Interviewer: The target is tRNA adenosine deaminase from Actinomycetota.

Target sequence: MAEDFGIIAWHEEGRWNVAELTHARDLGSIMDQLNSQATNGGAIALIAIEEDYFLVARALGSHMQMMISDVTYALESDLASDLIEALDLPFPEEDDDSQPGGDIDLLSDLGMSAMELEALCDDPELFPDEQLDAIASKLGFGNQFAELYEGQ

Starting binder sequence: MSREEIKEAVREFAKEKVAQGISYEEAQRLLEEELERARREGASDSKLNLARQFFKTYGTRYYRRAQ

Folding the sequences together gives this model.
Amino acid sequence: MAEDFGIIAWHEEGRWNVAELTHARDLGSIMDQLNSQATNGGAIALIAIEEDYFLVARALGSHMQMMISDVTYALESDLASDLIEALDLPFPEEDDDSQPGGDIDLLSDLGMSAMELEALCDDPELFPDEQLDAIASKLGFGNQFAELYEGQ
Amino acid sequence: MSREEIKEAVREFAKEKVAQGISYEEAQRLLEEELERARREGASDSKLNLARQFFKTYGTRYYRRAQ
């Protein structure tokens, strides 16, 4: 069974720094780690949950934005359910279609539009870790993401 | 069967068919045979559709990775 994988990325002095995120299933811990790492450019968490879904969270100052690749995982995942509640989104119905939810435009100023992120969520051939790799590459820290992923 | 149990069963089904060298299209047909048996045994339409959705999601990924 695939493991969970998460990273925190933050920009300092013209470069990206990337570190492994711990407690990837605990939304409070994710938010705490983001807030502790946020700097002038803020901090971004990229988290893949098994082979099922990914989430992205971003802290900038006291502002937090979050998105999930597929809201229907709230029907079985405590993390996804907690995120849906935190975003004040409708809880999914059993027969709802897979669809992303939350702040889908949270990376727009960094070069990934809401449309691009939505297209990644909809790509039927990518696993969550591959979807995150595409995000990391687009934002400019793909090599650092890949190094941490390979070291797990 | 719960949603999570259906997901895990479909994932294992897809992994097994990939390992056996059965094509995606044939695996999809075999899944439909299993679902028809489940329907006759009382499984709801919503659970059958959920199984189809999970096979499309996870099966597509596993078959792509095997190529």

Designer: All structures and binding effects here are predicted from computer models, not measured.

Interviewer: Does the binder attach better after Y62→R?

Designer: No, it is predicted to attach far less well. Y62, in binder helix 3, hydrogen-bonds to target E51 and rests against E51 and F127. With arginine the model finds no reliable pose, suggesting that positive charge cannot replace this ring.

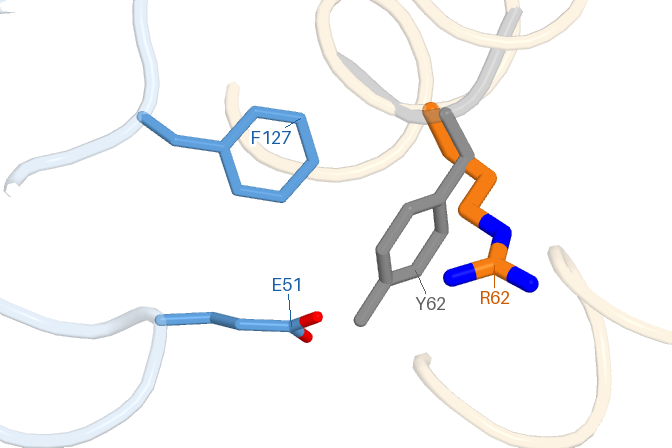
Y62→R overlaid on the earlier pose near target E51 and F127, with the old side chain gray, the new orange and target residues blue. Each close-up shows one of several predicted models, with close polar atoms joined by dashes; the text counts only contacts that most of the models share.

Interviewer: Characterise the outcome of R61→Q.

Designer: Greatly impaired binding is predicted, with no dependable placement. R61 hydrogen-bonds to the target backbone at E51 and L126 and lies along loop residues E125, L126 and F127. Shorter, uncharged glutamine probably suits this acidic surface poorly.

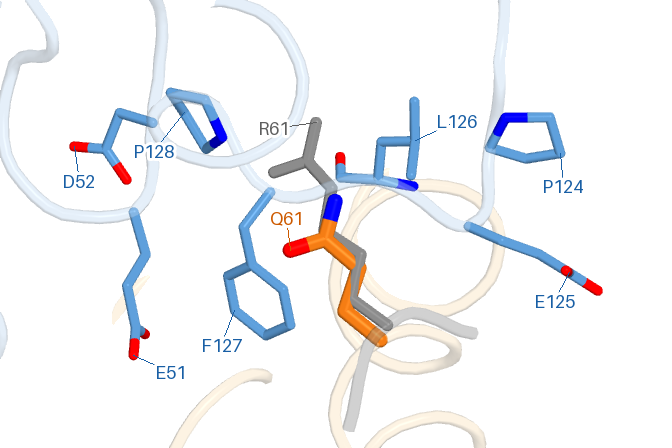
R61→Q overlaid on the earlier pose, near target E51 and P124 to P128.

Interviewer: Will R3→L let the binder engage more strongly?

Designer: No, far less strongly in the prediction. R3, in helix 1, touches target L75 and forms a salt bridge with E76. Leucine cannot make that charge pair, which may be why docking becomes uncertain.

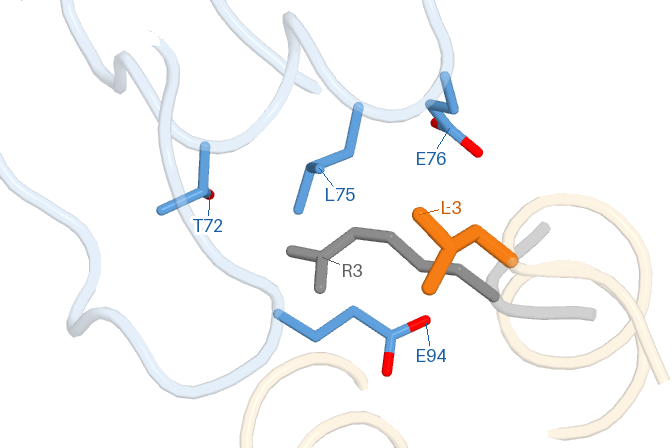
R3→L near target T72, L75, E76 and E94.

Interviewer: Is R64→E favourable?

Designer: No, it is predicted to be highly unfavourable, leaving no convincing pose. R64, in helix 3, pairs with target E130, leans on E125 and hydrogen-bonds to its backbone. Glutamate would presumably repel both acids.

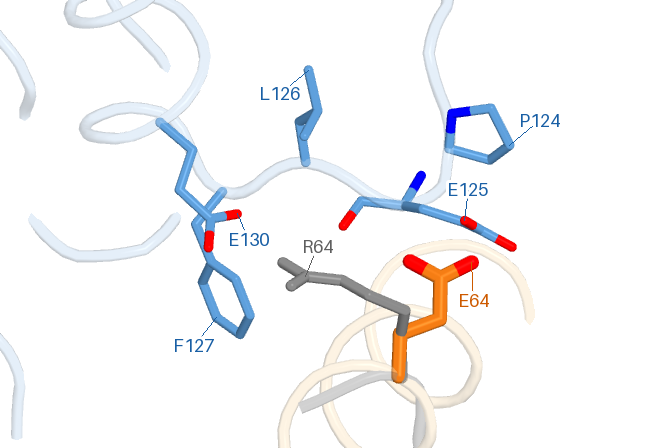
R64→E overlaid on the earlier pose, near target E125 and E130.

Interviewer: Should R64→P go into affinity maturation?

Designer: No, it seems to undermine modelled binding severely, and placement is again uncertain. Proline cannot make those polar contacts and may distort the helix. Both replacements point to a need for arginine's reach and charge.

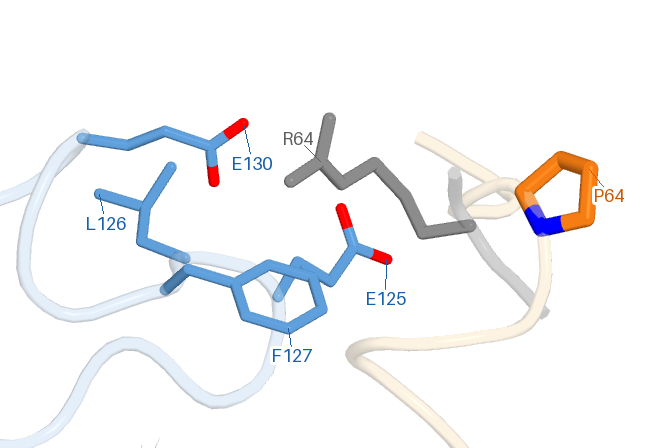
R64→P overlaid on the earlier pose, near target E125 and E130.

Interviewer: What is the expected effect of R61→K?

Designer: It is expected to enhance binding greatly, and becomes the running best. Lysine keeps the charge and the packing along target E125 to F127, but hydrogen-bonds to the backbone of P124 instead of E51 and L126. Binder R65 loses its salt bridge to target E130. These contacts don't readily explain so large a gain.

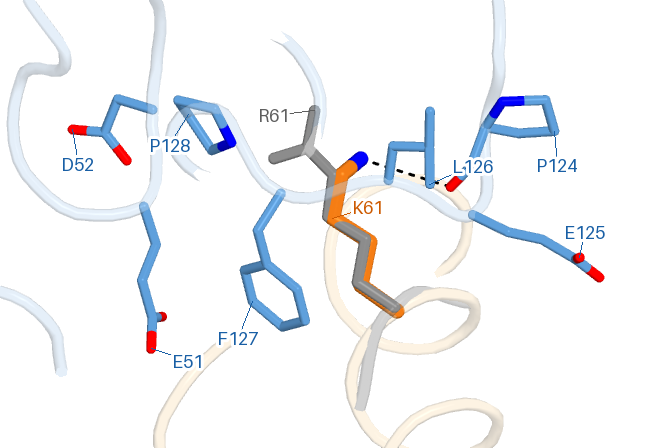
R61→K near target E51 and P124 to P128.

Interviewer: With K61 in place, do Y58→F and R65→W help the binder attach?

Designer: No, predicted attachment is far weaker, with no settled pose. Phenylalanine lacks the hydroxyl through which Y58 hydrogen-bonds to target D52 and Y73. Tryptophan removes a positive charge beside target F127. Either could be responsible.

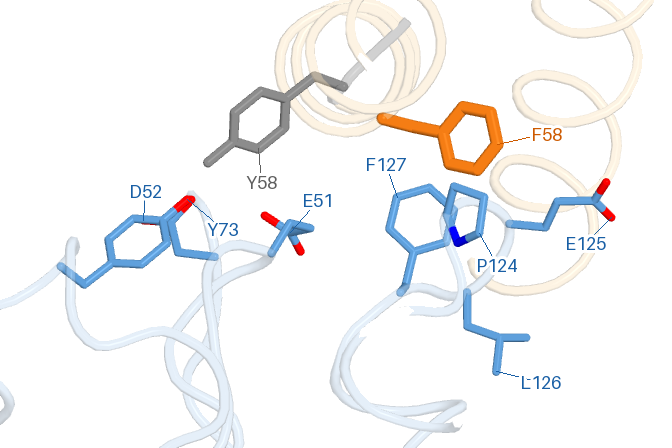
Y58→F near target E51, D52 and Y73.

Interviewer: How would you characterise E4→K with T57→K?

Designer: Improved binding is predicted, making this the running best. Binder E4 only grazes target E76, whereas K4 settles against it. Binder T57 only grazes target P124, whereas K57 reaches Y73 and hydrogen-bonds to the D52 backbone. Binder R3 trades salt bridges with target E76 and E94 for a hydrogen bond to T72. Added positive charge plausibly suits this acidic face, though neither mutation is isolated.

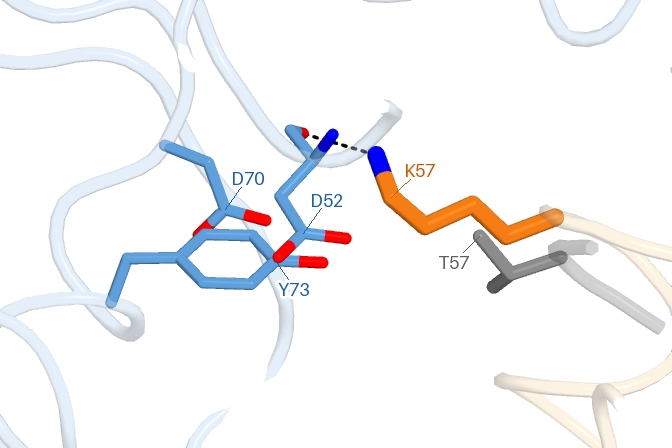
T57→K near target D52, D70 and Y73.

Interviewer: Do K4→H, Y58→R and K61→Y together strengthen engagement?

Designer: No, modelled engagement is far weaker and the pose unreliable. The variant replaces the lysines against target E76 and the P124 loop, and the tyrosine bonded to target D52 and Y73. Their effects can't be separated.

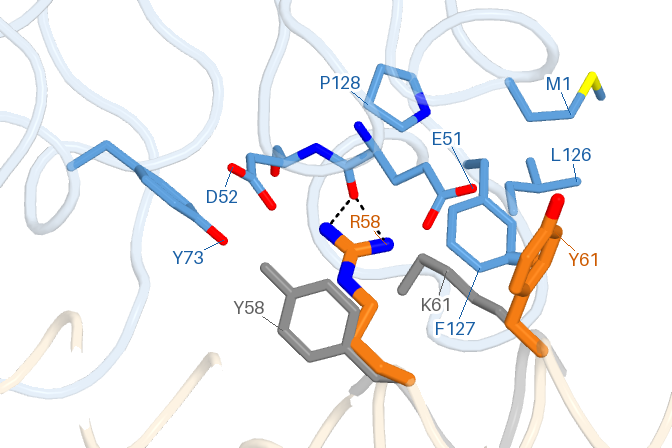
K61→Y and Y58→R near target E51, D52, Y73 and F127.

Interviewer: Is K7→R a favourable mutation?

Designer: No, it is predicted to be unfavourable. K7, in helix 1, forms salt bridges with target D52 and E76. Arginine keeps E76 but exchanges D52 for a hydrogen bond and packing with Y73. Binder R11 also loses its salt bridge to target E51, and binder K57 its bond to target D52. Those losses may outweigh the gains.

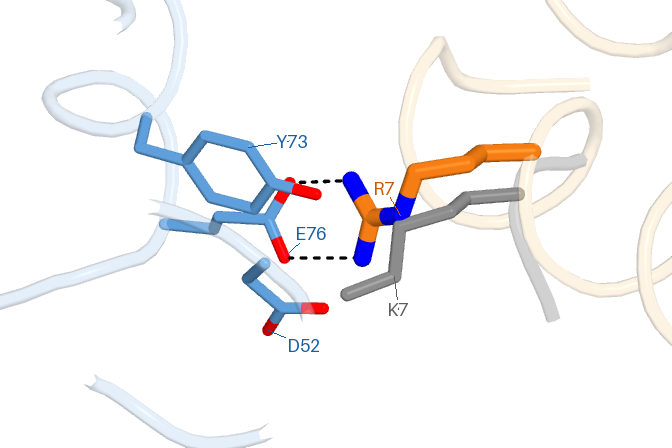
K7→R near target D52, Y73 and E76.

Interviewer: Should Y58→W with R65→E be carried forward?

Designer: No, the pair seems to undermine predicted binding badly. Bulky W58 loses the hydrogen bonds to target D52 and Y73, merely brushing them. E65 still touches target F127, but loses the salt bridge R65 makes with target E51 in the running best. Both losses may matter.

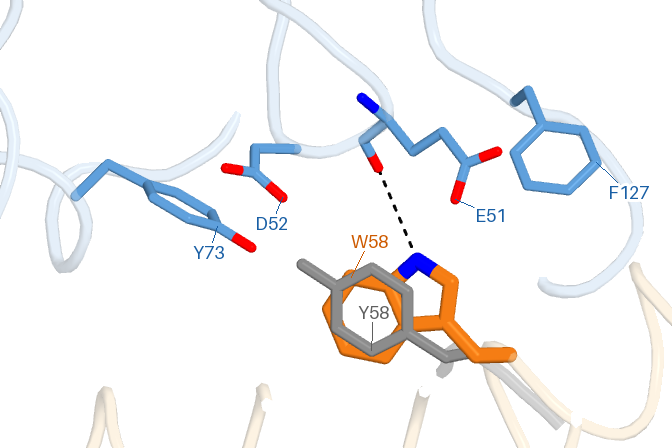
Y58→W near target E51, D52, Y73 and F127.

Interviewer: What do you expect from K4→V, K57→T and K61→R?

Designer: They are expected to diminish binding greatly. V4 still touches target E76, but without charge. T57 gives up target D52 and Y73, and R61 resumes its original backbone bonds. This largely undoes both accepted variants, which probably accounts for the drop.

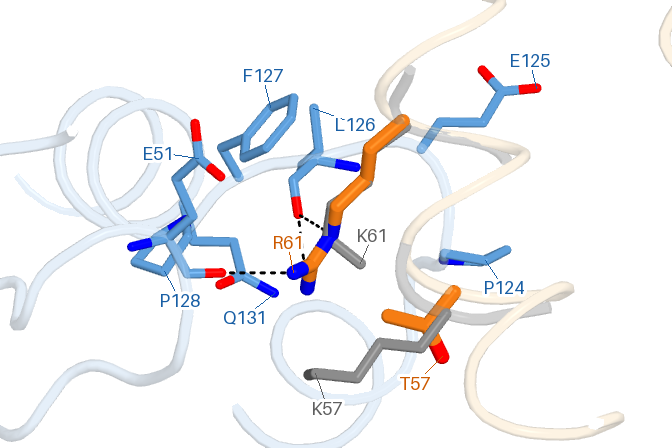
K61→R and K57→T near target E51 and P124 to P128.

Interviewer: Does the binder attach better after K56→E?

Designer: No, it is predicted to attach less well. Neither residue at this helix 3 position touches the target consistently, so contacts don't explain it. Longer-range repulsion from the acidic target is one possibility.

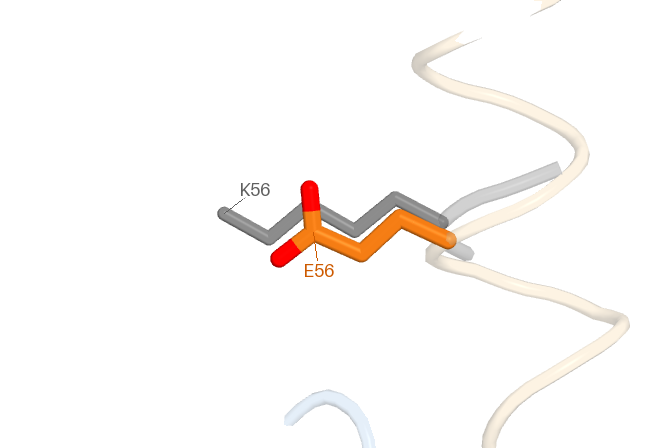
K56→E, with no target residue close enough to draw.

Interviewer: Characterise the outcome of K4→H, S46→H and R65→N.

Designer: Greatly impaired binding is predicted. H4 gains a hydrogen bond to target E76. H46, where serine hardly reaches target D95, contacts it and bonds to the E94 backbone. But N65 loses both target E51 and F127. The new bonds may not repay that loss and the removal of two positive charges.

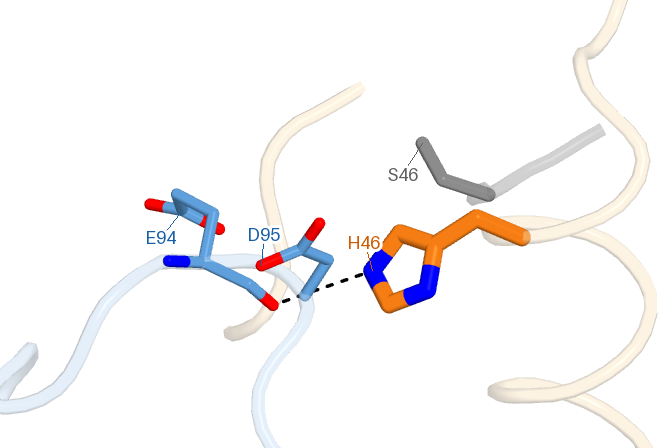
S46→H near target E94 and D95.

Interviewer: Will L50→K, Y62→H and R64→K give stronger engagement?

Designer: No, far weaker in the model, with no trustworthy pose. L50 only skims target E94, while Y62 holds target E51 and F127, and R64 holds target E125 and E130. Shortening those two side chains is a plausible cause, though unproven.

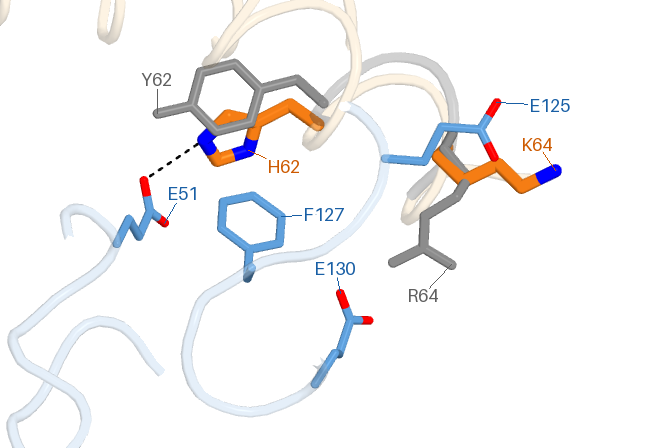
R64→K and Y62→H near target E51, E125, F127 and E130.

Interviewer: Is K7→R with D45→P and K61→R favourable?

Designer: Yes, it is predicted to be favourable, and becomes the running best. R7 again exchanges target D52 for Y73. R61 regains the target backbone at E51 and L126, while its own backbone bonds to P124. Position 45 makes no lasting contact before or after. Proline there removes an acid and might steady the start of helix 3, but it is never tried alone. Both arginines fare worse than lysine in earlier comparisons, so context seems to matter, and the contacts don't settle why.

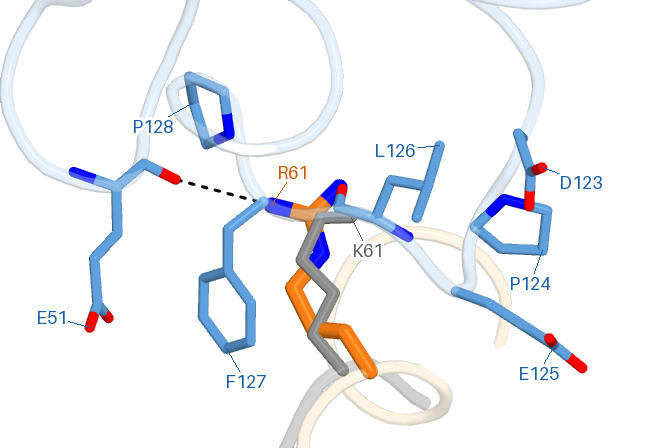
K61→R near target E51 and D123 to P128.

Interviewer: Which design is best overall?

Designer: That one. It carries E4→K, K7→R, D45→P and T57→K, with R61 restored. It has a confidently modelled interface and is predicted to bind far better than the start.

Final binder sequence: MSRKEIREAVREFAKEKVAQGISYEEAQRLLEEELERARREGASPSKLNLARQFFKKYGTRYYRRAQ

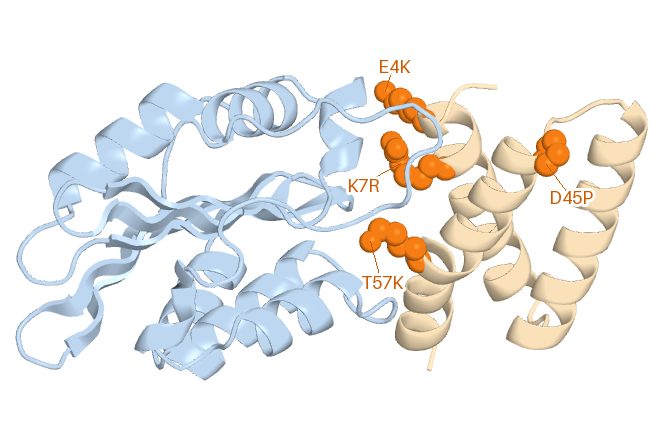
The final complex, with the target pale blue, the binder pale orange and side chains that differ from the start as orange spheres.

Interviewer: What does this target want from a binder?

Designer: The predictions favour long, positive side chains and well-placed tyrosines against its acidic surface. In helix 3, that means Y58 bonding to target Y73 and a nearby aspartate, and Y62 spanning target E51 and F127. It also means lysine or arginine at 61 along the target's P124 loop, R64 reaching target E130, and R65 against target F127.

In helix 1, they favour R3 near target T72 and E94, and lysine or arginine at 7 to pair with target E76, depending on the other mutations. Binder R11 stays beside target E51 and D52. Lysines at binder positions 4 and 57 help as a pair.

They argue against new acids on helix 3, even at 56 outside the contacts, and against proline at 64 or uncharged replacements at 3 and 61. Every variant that replaces either interface tyrosine also fares far worse, although Y58 is only ever changed alongside other residues.